The target was a glutaredoxin from Betaproteobacteria, with the sequence: MAESSRARPRFTVYSRAYCHLCDDMLEALEALRGEAGFDFEAVDVDADPVLESRFGEFVPVLMHGERELARGRLDSSLVRAYLRDFG

The starting design was a 90-residue minibinder: NNMTREERRVLEEIRRQVLELVREEDDIQEIKYGIADIVNRLGDRVYRGSGRANGWWLAKARVAAVLEENDGPELPELVFRAVEDFMRSQ

The site comprised two patches of the target. At Tyr18, Cys19, His20 and Asp23, binder Lys32, Tyr33, Leu67 and Glu68 surrounded Tyr18, while Glu30 hydrogen-bonded to His20. The largely acidic stretch from Asp46 to Glu57, with Arg16 nearby, faced binder Asp44, Arg48, Trp57 and Lys60. All structures and binding effects came from computational prediction, not laboratory measurement.

The p.Glu68Phe mutant was evaluated for target binding, and the prediction was unfavorable. Binder Glu68, in helix 3, had made backbone and side-chain hydrogen bonds with target Tyr18. The mutant could not be placed reliably, perhaps because phenylalanine adds bulk and lacks a polar group to partner the tyrosine.

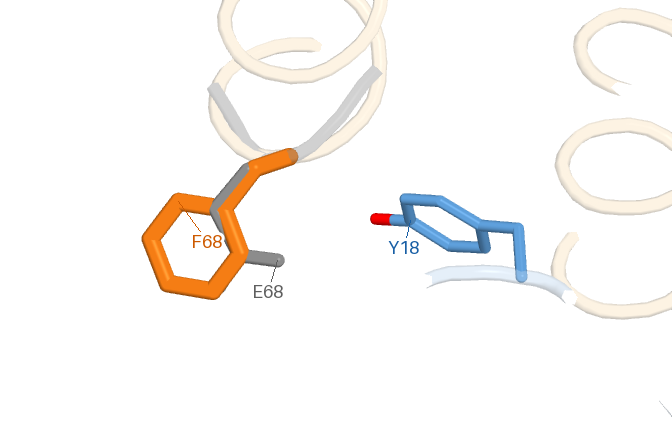
The p.Glu68Phe change, overlaid on the earlier pose near target Tyr18, with the old side chain gray, the new one orange and target residues blue. The close-ups each come from a single predicted structure, whose polar contacts are dashed; some don't hold up in repeat predictions, and the text doesn't count them.

As for p.Trp57Arg, the binder ended up with far better predicted binding. Trp57, in helix 3, had hydrogen-bonded to the backbone of target Asp46 and lain against Asp46, Ala47, Asp48, Pro49 and Glu52. Arginine kept all of this except the Ala47 contact. Its positive guanidinium group probably suited the acidic surroundings better than a neutral indole, although no new salt bridge appeared. This mutant became the running best.

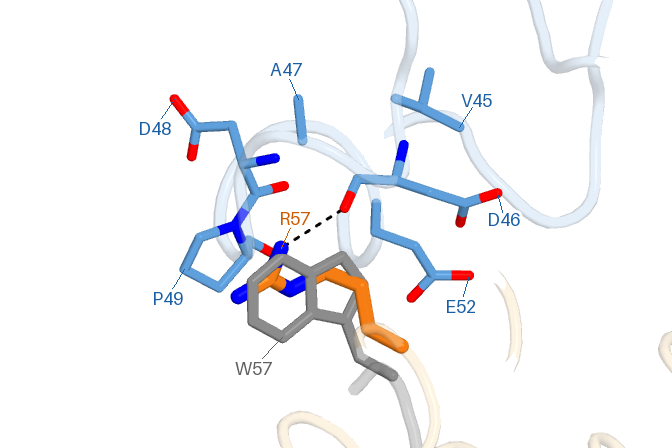
The p.Trp57Arg change beside target Asp46, Asp48, Pro49 and Glu52.

Where p.Arg57Tyr was made, predicted affinity slipped. Tyrosine touched only target Glu52 and Ser53, giving up the Asp46 backbone hydrogen bond and the packing against Asp46, Asp48 and Pro49. Losing both that anchor and the positive charge was the likely cost, and Arg57 was retained.

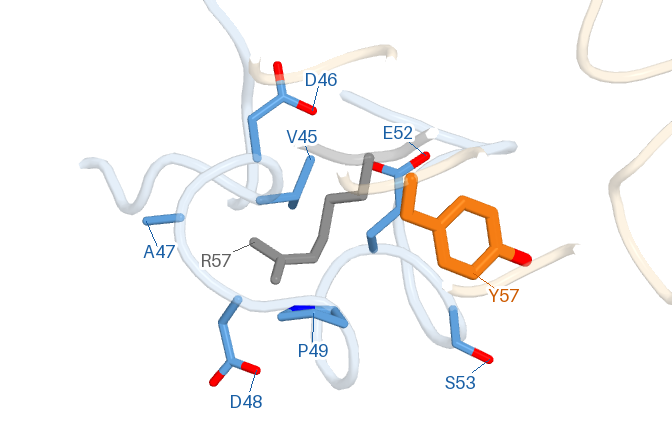
The p.Arg57Tyr change with target Asp46, Pro49, Glu52 and Ser53.

The computed verdict on p.Tyr33Arg was strongly unfavorable. From helix 2, binder Tyr33 had rested against target Tyr18, Cys19, His20 and Asp23, and hydrogen-bonded to Asp23. The mutant yielded no dependable binding mode. Arginine could in principle pair with the aspartate, so the result suggested a need for the ring's shape.

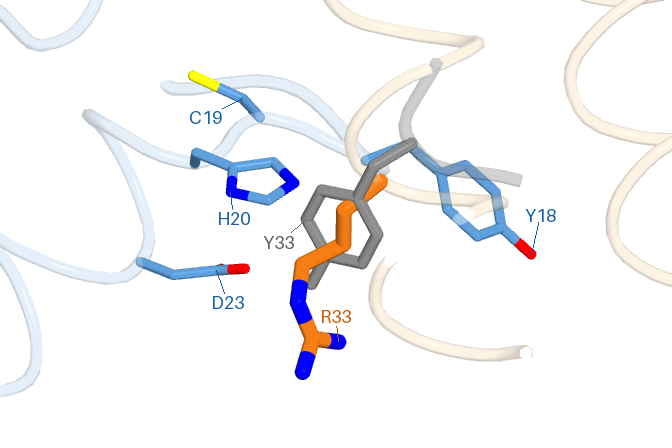
The p.Tyr33Arg change near target Tyr18, Cys19, His20 and Asp23.

With p.Tyr33Val, the binder was predicted to bind far worse, and its position on the target was uncertain. Valine is hydrophobic, but was probably too short to cover the same surface and had no hydroxyl to offer target Asp23.

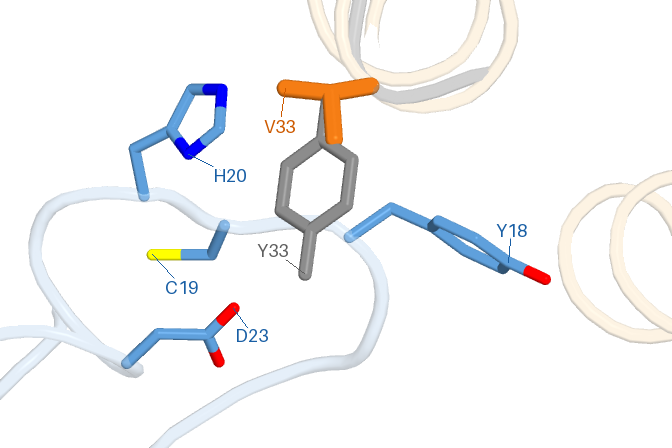
The p.Tyr33Val change, superimposed on the earlier pose by target Tyr18, Cys19, His20 and Asp23.

When p.Leu67Val was introduced, modelled affinity fell sharply. Binder Leu67, in helix 3, had packed against target Tyr18, whereas the mutant had no reliable placement. The shorter, beta-branched valine may have fitted the ring poorly, and it is also less suited to a helix.

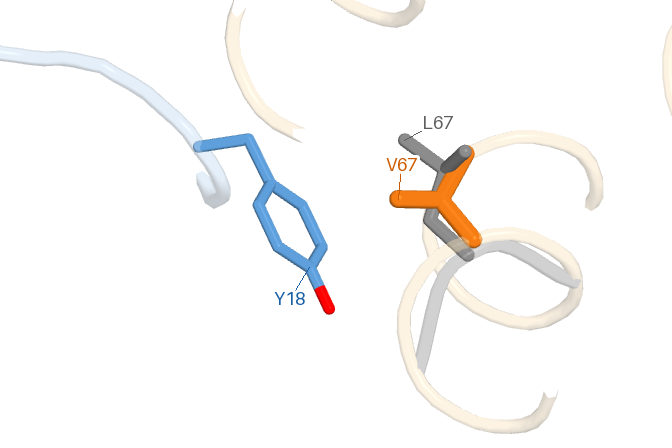
The p.Leu67Val change, overlaid on the earlier pose next to target Tyr18.

The prediction for p.Lys60Pro was strongly unfavorable. Binder Lys60 had formed a salt bridge with target Glu52, while lying near the like-charged Arg16; proline only contacted Asp46. Binder Arg57 also lost its hydrogen bond to the Asp46 backbone, Arg48 lost its packing on target Glu57, and Asp44 was no longer close to Glu52. These wider shifts suggested that proline disturbed helix 3, so the salt bridge alone could not be blamed.

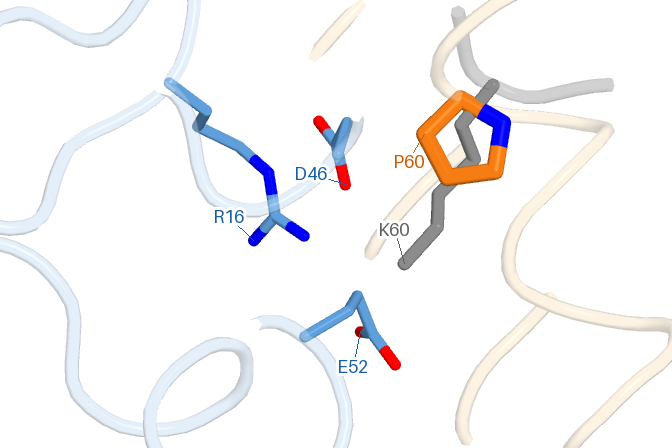
The p.Lys60Pro change among target Arg16, Asp46 and Glu52.

As for p.Ala61Arg, the binder ended up binding better in the model. Ala61, a helical turn from Arg57, had no consistent contact with the target, whereas arginine reached Asp46 and Ala47. The added packing and extra positive charge beside the acidic patch plausibly explained the gain. This mutant, carrying Arg57 and Arg61, became the running best.

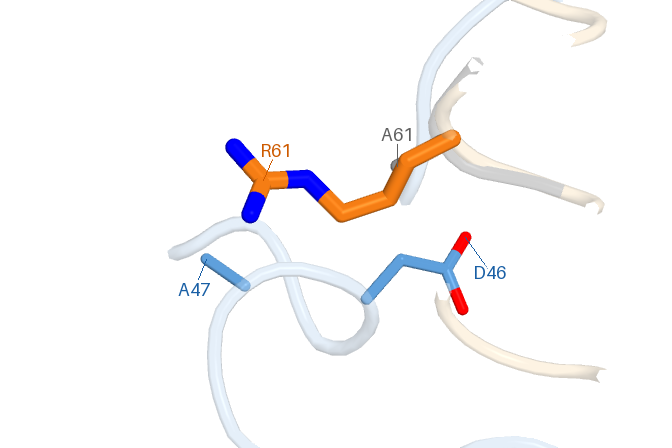
The p.Ala61Arg change with target Asp46 and Ala47.

Where p.Lys32Glu was made, expected affinity dropped steeply, and no trustworthy complex emerged. Binder Lys32, in helix 2, had lain against target Tyr18. Lysine offers an aromatic ring a long aliphatic stem and a positive tip, and the shorter, negative glutamate was probably a poor substitute.

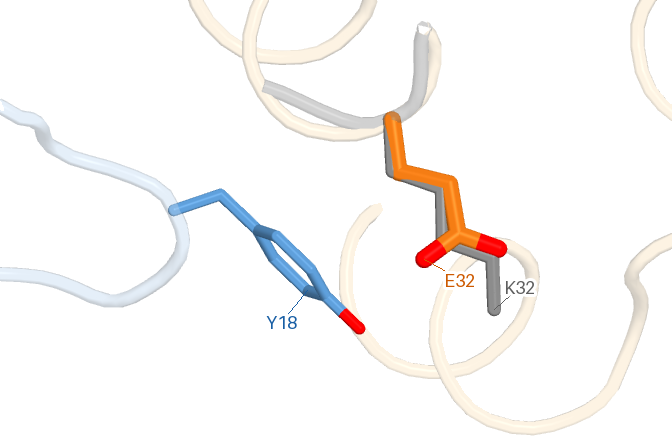
The p.Lys32Glu change, superimposed on the earlier pose beside target Tyr18.

The p.Arg57Lys mutant was assessed, and the computed effect was strongly unfavorable. Lysine contacted target Pro49, Glu52 and Ser53, but lost Asp48 and both the packing and hydrogen bond at Asp46. Elsewhere, binder Arg61 left target Ala47, binder Ala36 lost a contact it had been making with Tyr18, and binder Arg48 no longer lay near Arg16. Charge alone thus seemed insufficient without arginine's reach and broad hydrogen-bonding head.

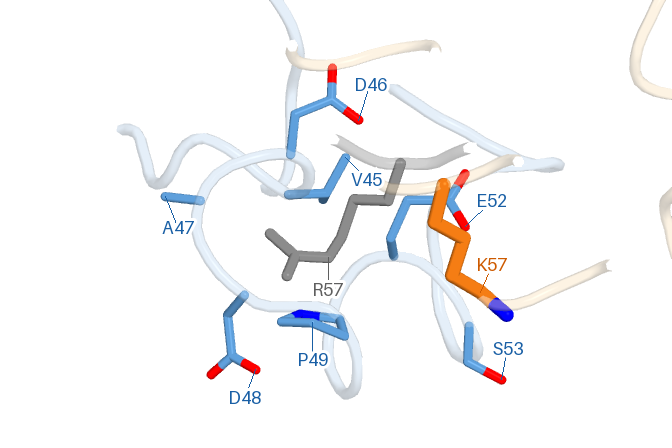
The p.Arg57Lys change with target Asp46, Asp48, Pro49, Glu52 and Ser53.

With p.Leu67Tyr, predicted binding ended up far worse, and the binder's placement was unreliable. A larger aromatic side chain may have crowded target Tyr18. Together with the valine mutant, this pointed to a close fit for leucine.

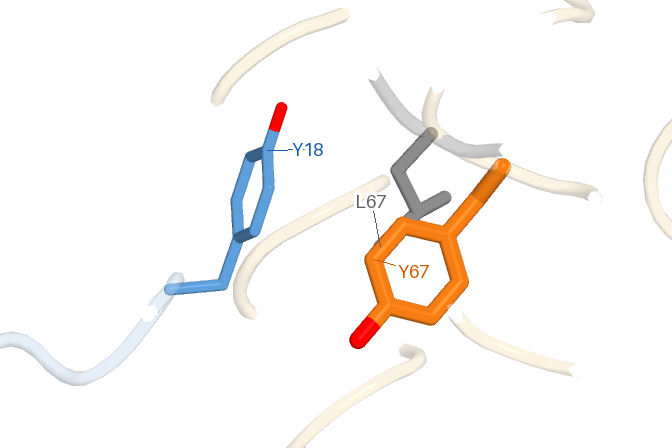
The p.Leu67Tyr change near target Tyr18.

Where p.Asn54Asp was made, predicted affinity was roughly preserved. Binder Asn54, in helix 3, only grazed target Pro49, as did the similarly sized aspartate. The new charge apparently mattered little at the rim of the interface, and the running best kept Asn54.

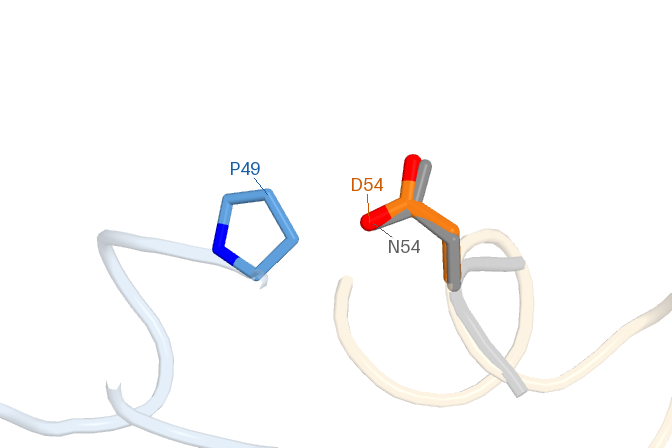
The p.Asn54Asp change beside target Pro49.

The reversion p.Arg57Trp was predicted to be strongly unfavorable. Arginine's contacts along target Asp46 to Glu52 gave way to an uncertain pose, although tryptophan had bonded to Asp46 in the starting design. Arg61 was now present and may have altered its fit, but the contacts did not explain the difference.

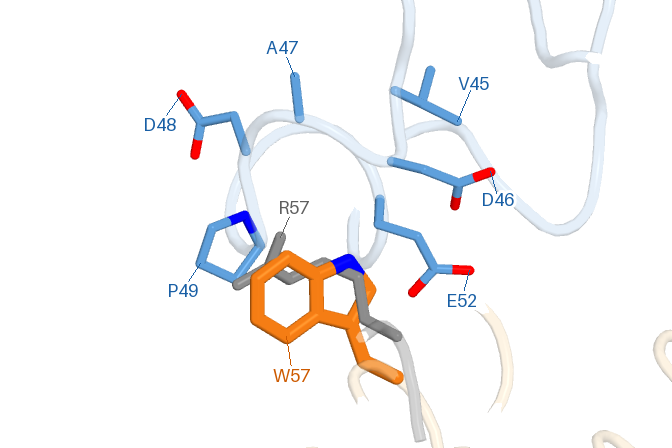
The p.Arg57Trp change near target Asp46, Ala47, Asp48, Pro49 and Glu52.

As for p.Tyr33Arg, repeated with Arg61 in place, the binder again ended up with far worse predicted binding and no dependable pose. The gain at the acidic patch apparently could not offset removing the tyrosine that spanned target Tyr18 to Asp23.

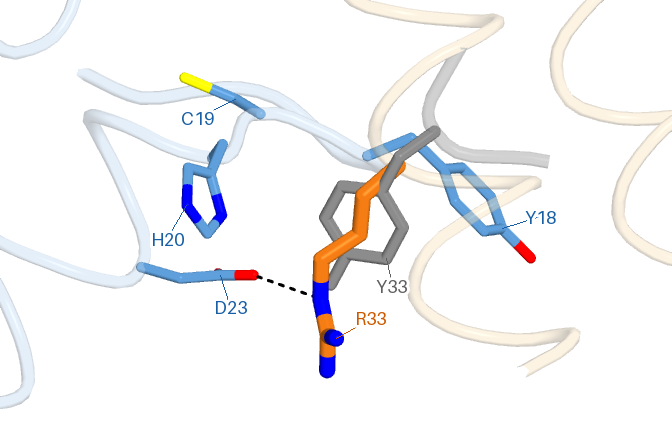
The p.Tyr33Arg change with target Tyr18, Cys19, His20 and Asp23.

When p.Asn54Trp was introduced, computed affinity fell sharply. Tryptophan packed more fully on target Pro49, and binder Arg61 gained a hydrogen bond to the Asp46 backbone, but binder Arg57 lost its packing on Asp46. The bulky ring may have displaced Arg57, though the contacts only partly explained so large a loss.

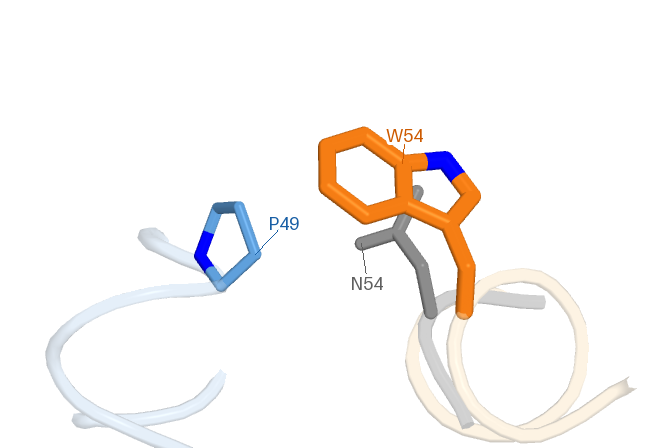
The p.Asn54Trp change against target Pro49.

The modelled effect of p.Ala36Leu was strongly unfavorable. In the running best, the methyl group of Ala36, in helix 2, touched target Tyr18. The mutant could not be positioned with confidence, probably because leucine filled space that the ring needed.

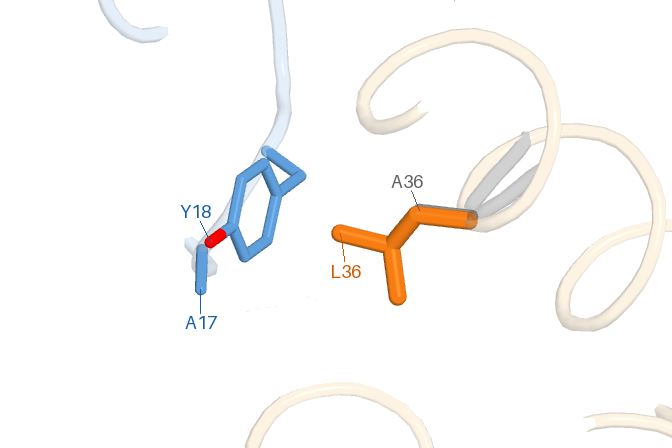
The p.Ala36Leu change, overlaid on the earlier pose near target Ala17 and Tyr18.

The best design overall carried p.Trp57Arg and p.Ala61Arg. It was predicted to bind far better than the starting design, with a confidently modelled interface. Its sequence was: NNMTREERRVLEEIRRQVLELVREEDDIQEIKYGIADIVNRLGDRVYRGSGRANGWRLAKRRVAAVLEENDGPELPELVFRAVEDFMRSQ

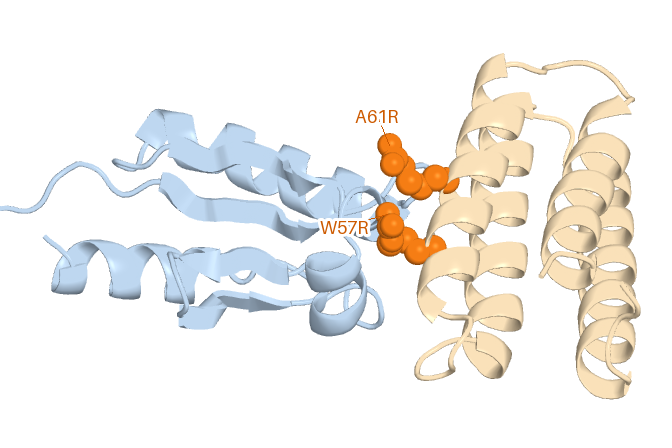
The final complex, with the target pale blue, the binder pale orange and the side chains that differ from the start as orange spheres.

The predictions favored a close-fitting cradle for target Tyr18, made of binder Lys32 and Leu67 for packing, a small Ala36, a hydrogen-bonding Glu68, and Tyr33, whose ring and hydroxyl extended the contact to His20 and Asp23. Every change tried at these positions was predicted to weaken binding.

At the acidic patch, the predictions favored arginine at binder position 57, bonded to the target Asp46 backbone, and another at 61, reaching Asp46 and Ala47. Binder Arg48 and Lys60 supplied salt bridges to Glu52, although Arg48, like Glu30 at His20, was never varied. Position 54 accepted either asparagine or aspartate. The predictions argued against lysine or aromatics at 57, proline at 60, negative charge at 32, added bulk at 36 or 54, and resizing the side chains around Tyr18.